# Fitting a minibinder to an archaeal transcriptional regulator

A lone tryptophan sits in this binding site, on a helix between a lysine and a valine that project nearby. It belongs to our target, a predicted transcriptional regulator from Methanopyri with a DNA-binding helix-turn-helix domain.

Target: MNHPRGVISLPRSLVLKRIVGDIAASEHPGKVMRKWRKVFHASQVEVARRMGVSPSVISEYETGKTKAPRVDTVRKFVEALIEIDEERGGNIVSALENVLFSEELLVTLIGIGEFPYPRKLEEVYEAIEAEPVVHHGNVDVFGYTVIDSVKTILEVPARSLIRVYGECPNRVLVFTRIDRGRSPMVAIKAAGVKPSAVVLHGIDKSEVDDIGIKIAEVEGINLATTTESISRISKRLKELTEVQPGDRG

Starting binder: SISGLAEILSKLVDVIINYDVSWEEVSDLAYDYFDEVIEEDPGDSDRLEFLFYKGLAFVREFYYAVKGN

Co-folded model of the target and the binder:
Amino acid sequence: MNHPRGVISLPRSLVLKRIVGDIAASEHPGKVMRKWRKVFHASQVEVARRMGVSPSVISEYETGKTKAPRVDTVRKFVEALIEIDEERGGNIVSALENVLFSEELLVTLIGIGEFPYPRKLEEVYEAIEAEPVVHHGNVDVFGYTVIDSVKTILEVPARSLIRVYGECPNRVLVFTRIDRGRSPMVAIKAAGVKPSAVVLHGIDKSEVDDIGIKIAEVEGINLATTTESISRISKRLKELTEVQPGDRG
Amino acid sequence: SISGLAEILSKLVDVIINYDVSWEEVSDLAYDYFDEVIEEDPGDSDRLEFLFYKGLAFVREFYYAVKGN
């Protein structure tokens, strides 16, 4: 059960962490506090009111007159900035959150590539030893994306991740280290994106969740599984992006 | 590398919060940094380029939210 907080929600934890981290990591935390307050276009009076202190207390932190601010003080200061922005529409918090979310996505992408010419889906399946679970056709695919699902599950909402990686409907999406396959398929449906195919790594076709299968059937998404190692999958997909001497005509 | 690209995005946020810069200046700096990252890892360019363009678009949104365009 989520504990009610005035204005801070779980999605904003990235923003809180970044700003608190900037302040805590600086040899001049007060200067960093002032810079972030100005970024939020917040007055010392507005921040002080939210923290239940006088504006002079804020000024003393920002000028360094009060050295070594306590962690709870820093947190309350940053929460005040976030609350002020939320009352004004939340544009700064939302924009920064999107940047920070993209940084988290950097560590989830294992591989991505474009094929030099359209490949048949079955050719891609053969390359990575994928077994079909739901088949809608041997369609042309133009590229692939390999996603670290373990990192995604722990740190990034799957729906947000699919919005970034599922924009290209003519692609094969490979989700690694999947237990049952429900979560990625639910995320795809919720995001409203339709990749040509989804390959679930680390699971046998008999273990795929019934809801995940149903989503693939209803949404017209080809679904397959593979138990090949991530390193071999990545290598074989990368090989498909390379033009060979005497390439087939 | 991926860590190099994450560092670029963090540096661009720092530039925006610390300096009076135009978007064109931020963008030019982003491409200069990205060129360095690609030179260090040319075999991974497709992944890095995809992520770079996605990240840069979000940095642009942040820029205009902060600068009050």

The structures and effects described here come from computer prediction, and nobody has measured binding. Each variant edits the 69-residue helical binder and is compared with the reference, the best design so far.

## 1. What does I17V do beside the tryptophan?

The binder's Ile17, in helix 1, rests against the target's Trp36 and Val39.

Prediction: Modelled affinity is higher, and I17V enters the reference. Valine keeps both contacts with one carbon fewer, so it may simply fit more comfortably.

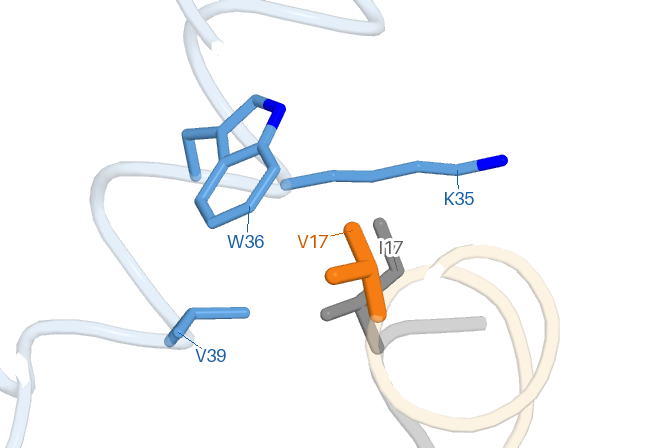
I17V beside Lys35, Trp36 and Val39, with the old side chain gray, the new one orange and target residues blue. These views use one predicted model apiece and draw its polar contacts as dashes; the text counts only contacts that most of the models share.

## 2. What happens with R47F?

In binder helix 3, Arg47 touches the target's Leu109 and Ile112 and hydrogen-bonds to the Leu109 backbone.

Prediction: Computed affinity is about the same, so the reference stands. Phenylalanine meets the target's Ile112, Cys168 and Arg171, perhaps offsetting the lost hydrogen bond.

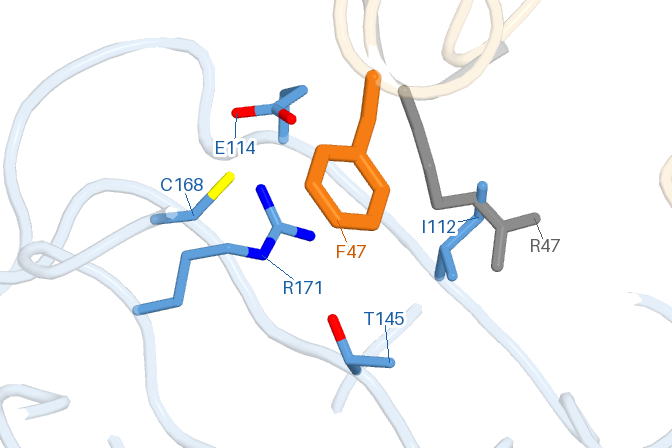
R47F near target Ile112, Cys168 and Arg171, with the old binder overlaid on the new pose.

## 3. How does L9Y/S10R/V17Y/R47F fare?

On the target, Leu9 touches Glu103, Ser10 makes backbone hydrogen bonds with Arg18 and Glu103, Val17 meets Trp36 and Val39, and Arg47 holds Leu109 and Ile112.

Prediction: The variant is far less likely to bind, by the model, and is dropped. No reliable pose emerges. R47F alone was neutral, which casts suspicion on the bulkier helix 1 residues.

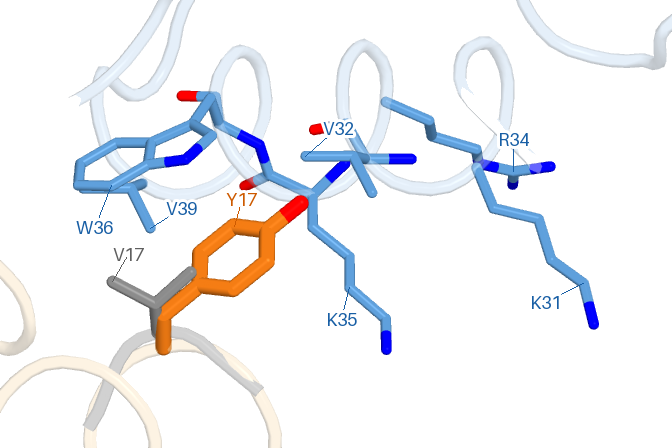
V17Y laid onto the earlier pose, near target Lys35, Trp36 and Val39.

## 4. What does D46P change?

Asp46, early in binder helix 3, has no consistent target contact.

Prediction: This variant outperforms the reference in silico and replaces it. Proline only grazes the target's Glu114, but the binder's Arg47 now forms a salt bridge there, while Lys54 loses one with the target's Glu167. Proline may steady the start of the helix, and removing a negative charge near Glu114 could help.

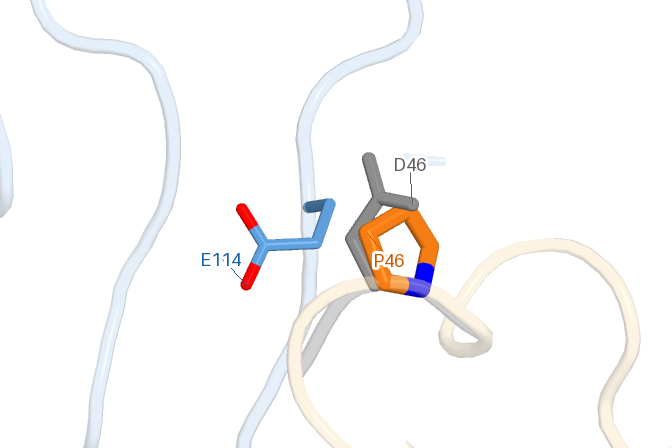
D46P near target Glu114, with the old binder overlaid on the new pose.

## 5. Does side-chain length matter in E61D?

Glu61, in binder helix 3, brushes the target's Ala95 and Asn98.

Prediction: The variant is predicted to bind more weakly, so Glu61 stays. The shorter aspartate grazes only Ala95, and the binder's Arg47 loses its salt bridge. Aspartate's poorer fit in helices may contribute.

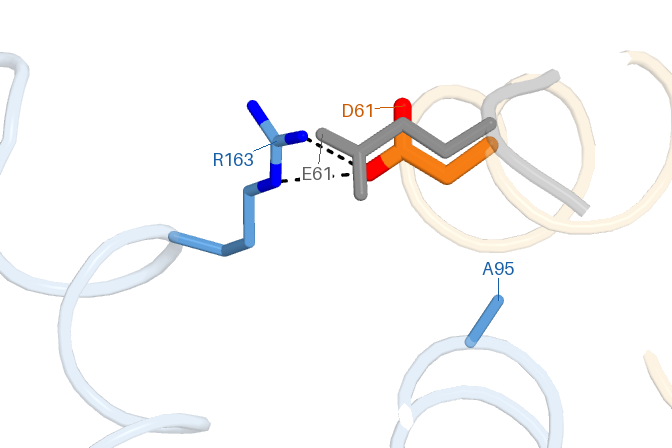
E61D near target Ala95 and Arg163, with the old binder overlaid on the new pose.

## 6. What comes of I2T/V13I/F58P?

Ile2 lies against the target's Leu106, Leu109, Gly111 and Ile112. Val13 meets its Arg18, Leu96 and Val99, and Phe58 its Asn98 and Val99.

Prediction: The trio is predicted to bind more tightly and is carried forward. Thr2 hydrogen-bonds to the backbone of Leu106 and Leu109, Ile13 additionally reaches Trp36, and Pro58 keeps phenylalanine's partners. Either gain could help, but the edits were not separated.

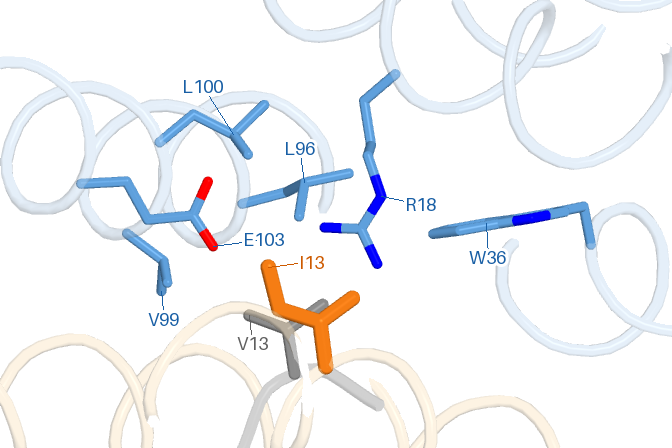
V13I among target Arg18, Trp36, Leu96 and Val99.

## 7. How does L5Y/R47A/L51F compare?

Leu5 touches the target's Leu106. Arg47 now lies on Ile112 and bonds to its backbone, while Leu51 contacts Leu106, Leu109 and Ile112.

Prediction: Modelled affinity is much lower, and the variant is discarded. Tyr5 and Phe51 touch only Leu106, and Ala47 scarcely reaches Ile112. Thinner coverage of this hydrophobic patch is a plausible cause.

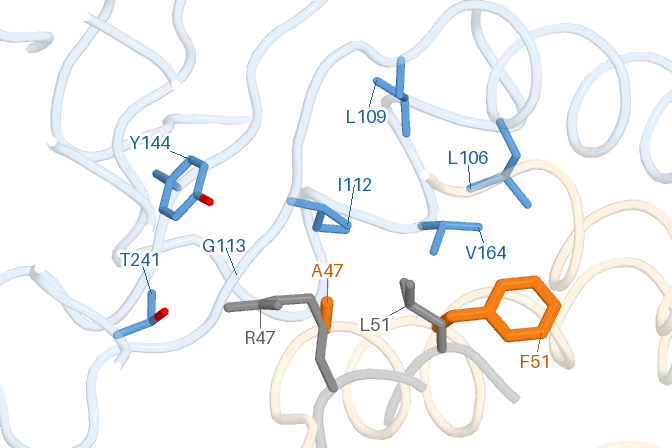
L51F and R47A near target Leu106, Leu109 and Ile112.

## 8. What is the effect of S45A?

Ser45, in binder helix 3, makes no lasting contact with the target.

Prediction: Computed affinity is essentially unchanged, and serine stays. Alanine also sits clear of the target, probably explaining the indifference.

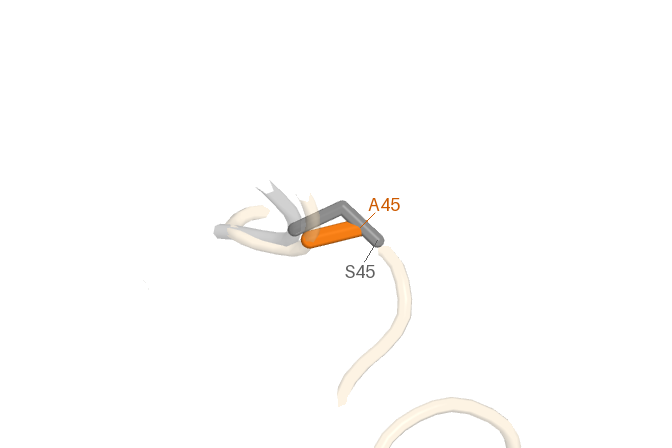
S45A, with no target residue close enough to draw.

## 9. Where does V17Y/P58Y/V59I lead?

Val17 sits against the target's Trp36 and Val39, Pro58 against Asn98 and Val99, and Val59 against Val99.

Prediction: The variant underperforms badly in silico and is set aside. The pose changes: Tyr17 hydrogen-bonds to the target's Asn91, Tyr58 extends to Ser94 and Ala95, and Ile59 loses steady contact. The added bulk may prevent the original fit.

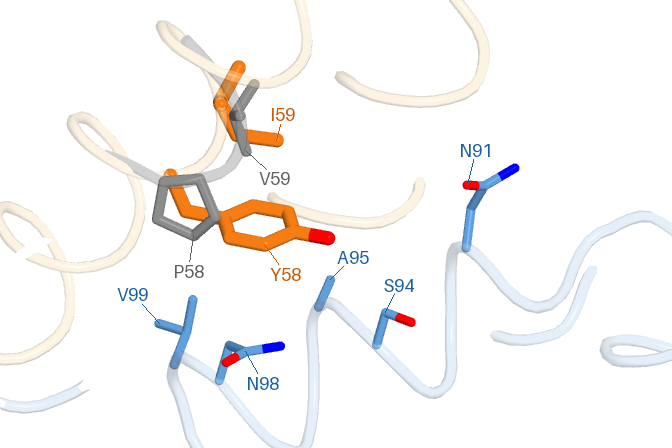
P58Y and V59I near target Ala95, Asn98 and Val99, with the old binder overlaid on the new pose.

## 10. How do the charges of S3R/G43E/R47E/F50R play out?

Ser3 skims the target's Leu106 and Val107. Arg47 holds Ile112 but lies near the target's positive Lys238. Phe50 and the loop residue Gly43 have no steady partners.

Prediction: This variant is predicted to bind better and becomes the reference. Arg3 hydrogen-bonds to the Val107 backbone, Glu47 retains Ile112, and Arg50 forms a salt bridge with the target's Glu114. Together these apparently outweigh placing Glu43 near the target's Glu242 and Glu47 near Glu114.

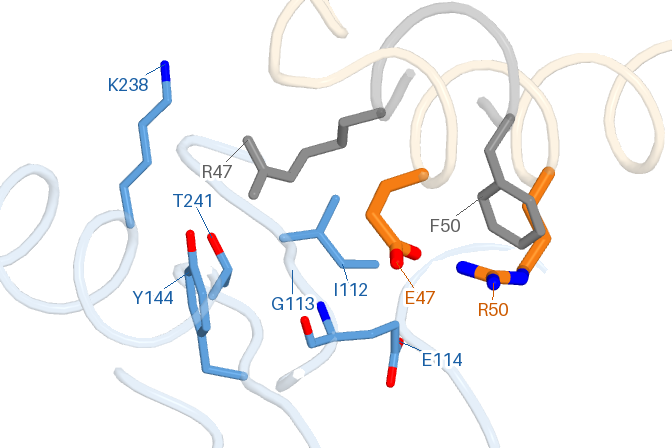
R47E and F50R near target Ile112, Glu114 and Lys238.

## 11. What follows from K54G?

Lys54, in binder helix 3, leans on the target's Arg163.

Prediction: The two designs are about level in silico, so lysine remains. Glycine hardly touches Arg163, suggesting that this contact between positive residues adds little.

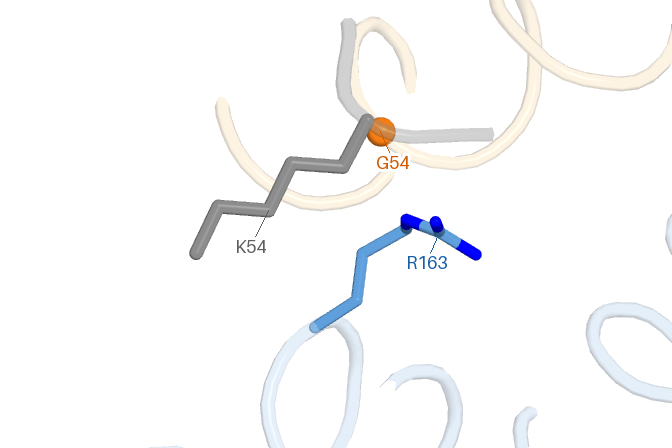
K54G beside target Arg163.

## 12. What does neutralizing a charge with D14N do?

Asp14, in binder helix 1, forms a salt bridge with the target's Arg18, close to its negative Asp22.

Prediction: Computed affinity is far lower, so Asp14 is kept. The model finds no dependable pose. Asparagine is similar in size but uncharged, suggesting that the salt bridge matters much more than any repulsion from Asp22.

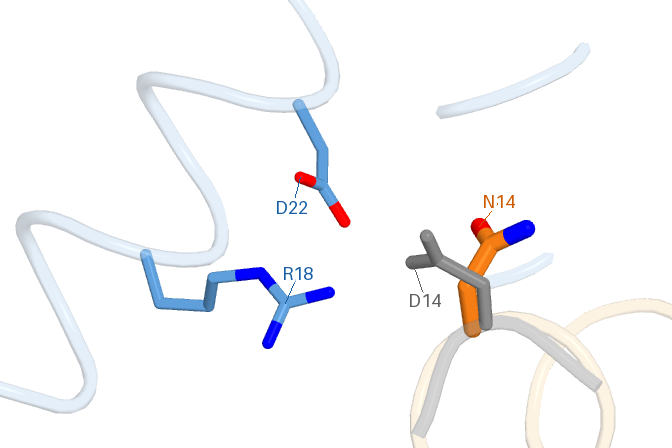
D14N laid onto the earlier pose, beside target Arg18 and Asp22.

## 13. What does F34L/G55A/E61D amount to?

Phe34, in binder helix 2, and Gly55, in helix 3, lack steady target contacts. Glu61 brushes the target's Ala95, Asn98 and Arg159.

Prediction: Modelled affinity barely moves, and the reference holds. Leu34 stays out of contact, Ala55 grazes the target's Leu106, and Asp61 grazes only Ala95. Opposing effects could be cancelling.

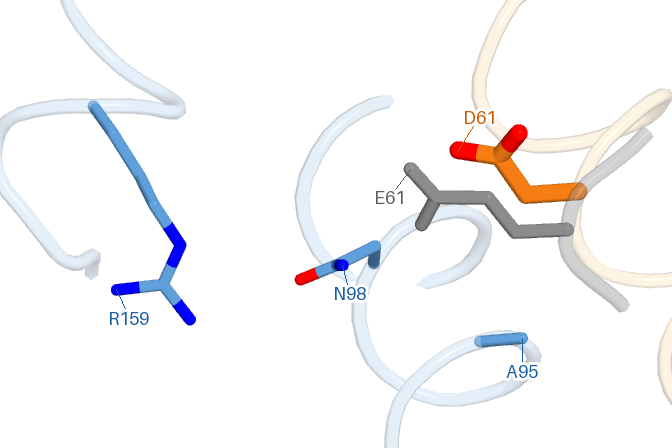
E61D near target Ala95, Asn98 and Arg159.

## 14. And E61D alone on this reference?

Glu61 again starts in light contact with the target's Ala95, Asn98 and Arg159.

Prediction: The variant is predicted to bind worse and is not kept. Aspartate retains only the touch on Ala95. This echoes variant 5 and hints that F34L, G55A or both compensated in variant 13.

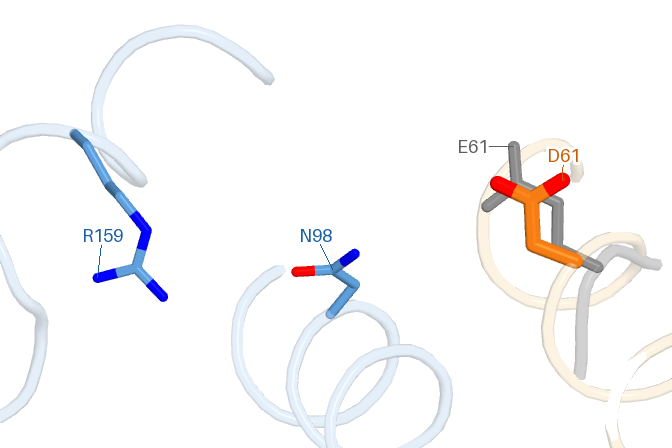
E61D near target Asn98 and Arg159.

## 15. What results from L9Y/V59A/E61A?

Leu9 lies against the target's Ser102 and Leu106, Val59 against Val99, and Glu61 lightly against Ala95, Asn98 and Arg159.

Prediction: By the model, binding is much less likely, and the edits are dropped. Tyr9 keeps only Leu106, while Ala59 and Ala61 just skim Val99 and Ala95. Looser packing across both helices may be responsible.

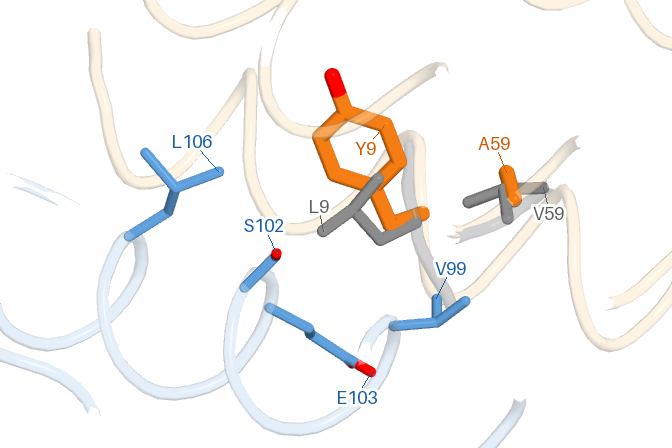
L9Y and V59A near target Val99, Ser102 and Leu106.

## 16. How does L9N/N18Y/E61K perform?

Leu9 touches the target's Ser102 and Leu106, the binder's Asn18 makes a backbone hydrogen bond with the target's Lys35, and Glu61 sits by Ala95, Asn98 and Arg159.

Prediction: Much weaker binding is predicted, leaving the reference in place. Tyr18 gains hydrogen bonds to the target's Asp22 and Trp36, but Asn9 trades its partners for Val99, and Lys61 makes only glancing contacts. A polar residue on the hydrophobic face could be costly, though no edit is isolated.

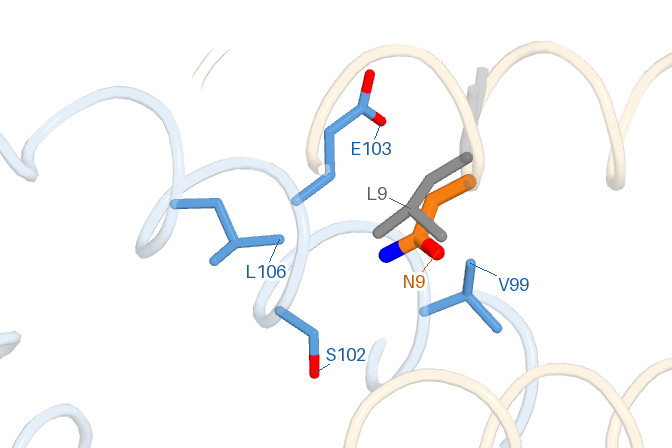
L9N near target Val99, Ser102 and Leu106.

## 17. What happens with I13N/E47L/V66I?

Ile13 nestles among the target's Arg18, Trp36, Leu96 and Val99. Glu47 touches Ile112, and Val66 meets Val39 and makes a backbone hydrogen bond with His41.

Prediction: Computed affinity is far lower, and the variant is rejected. Leu47 and Ile66 broaden their contacts, but Asn13 exchanges its packing for a hydrogen bond to Arg18. That lost hydrophobic contact is the likeliest explanation.

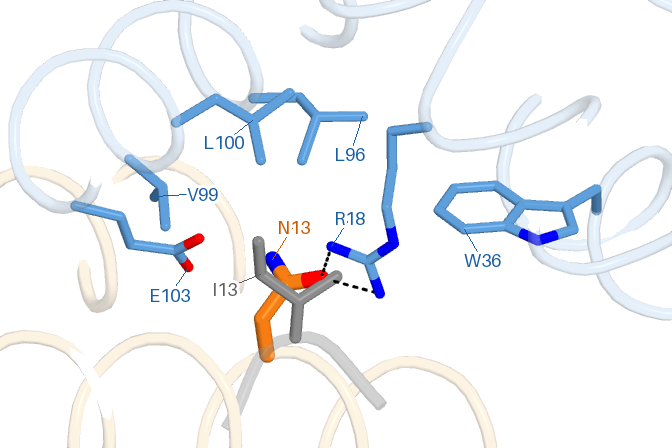
I13N among target Arg18, Trp36, Leu96 and Val99.

## What does this target want?

The best design is variant 10, which carries I2T/S3R/V13I/I17V/G43E/D46P/R47E/F50R/F58P. It is predicted to bind far better than the start, with a confidently modelled interface.

Final binder: STRGLAEILSKLIDVIVNYDVSWEEVSDLAYDYFDEVIEEDPEDSPELERLFYKGLAPVREFYYAVKGN

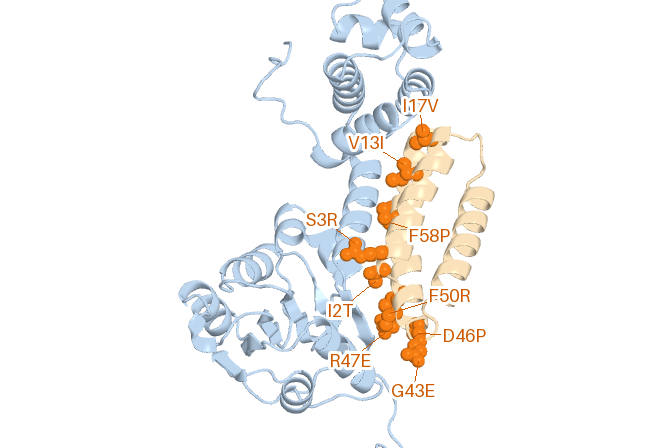
The final complex, with the target pale blue, the binder pale orange and changed side chains as orange spheres.

The predictions favor a negative charge at binder position 14, facing the target's Arg18, and aliphatic side chains along helix 1: Leu9 against Leu106, Ile13 against Trp36, Leu96 and Val99, and compact Val17 against Trp36 and Val39. Helix 3 continues this surface with Leu51 and Val59, and with Phe62, Ala65 and Val66, which cover the target's Ala95, Leu96, Ile92 and Val39.

At the edges, the model prefers proline at binder position 46 and glutamate over aspartate at 61. Thr2 and Arg3 bonding to target backbone, and Arg50 pairing with the target's Glu114, look useful but arrived alongside other edits. Positions 45 and 54 seem tolerant.

The clearest thing to avoid is neutralizing Asp14. Tyrosine at 9 or 17 and asparagine at 9 or 13 also look unfavorable, although each was tried only in combination.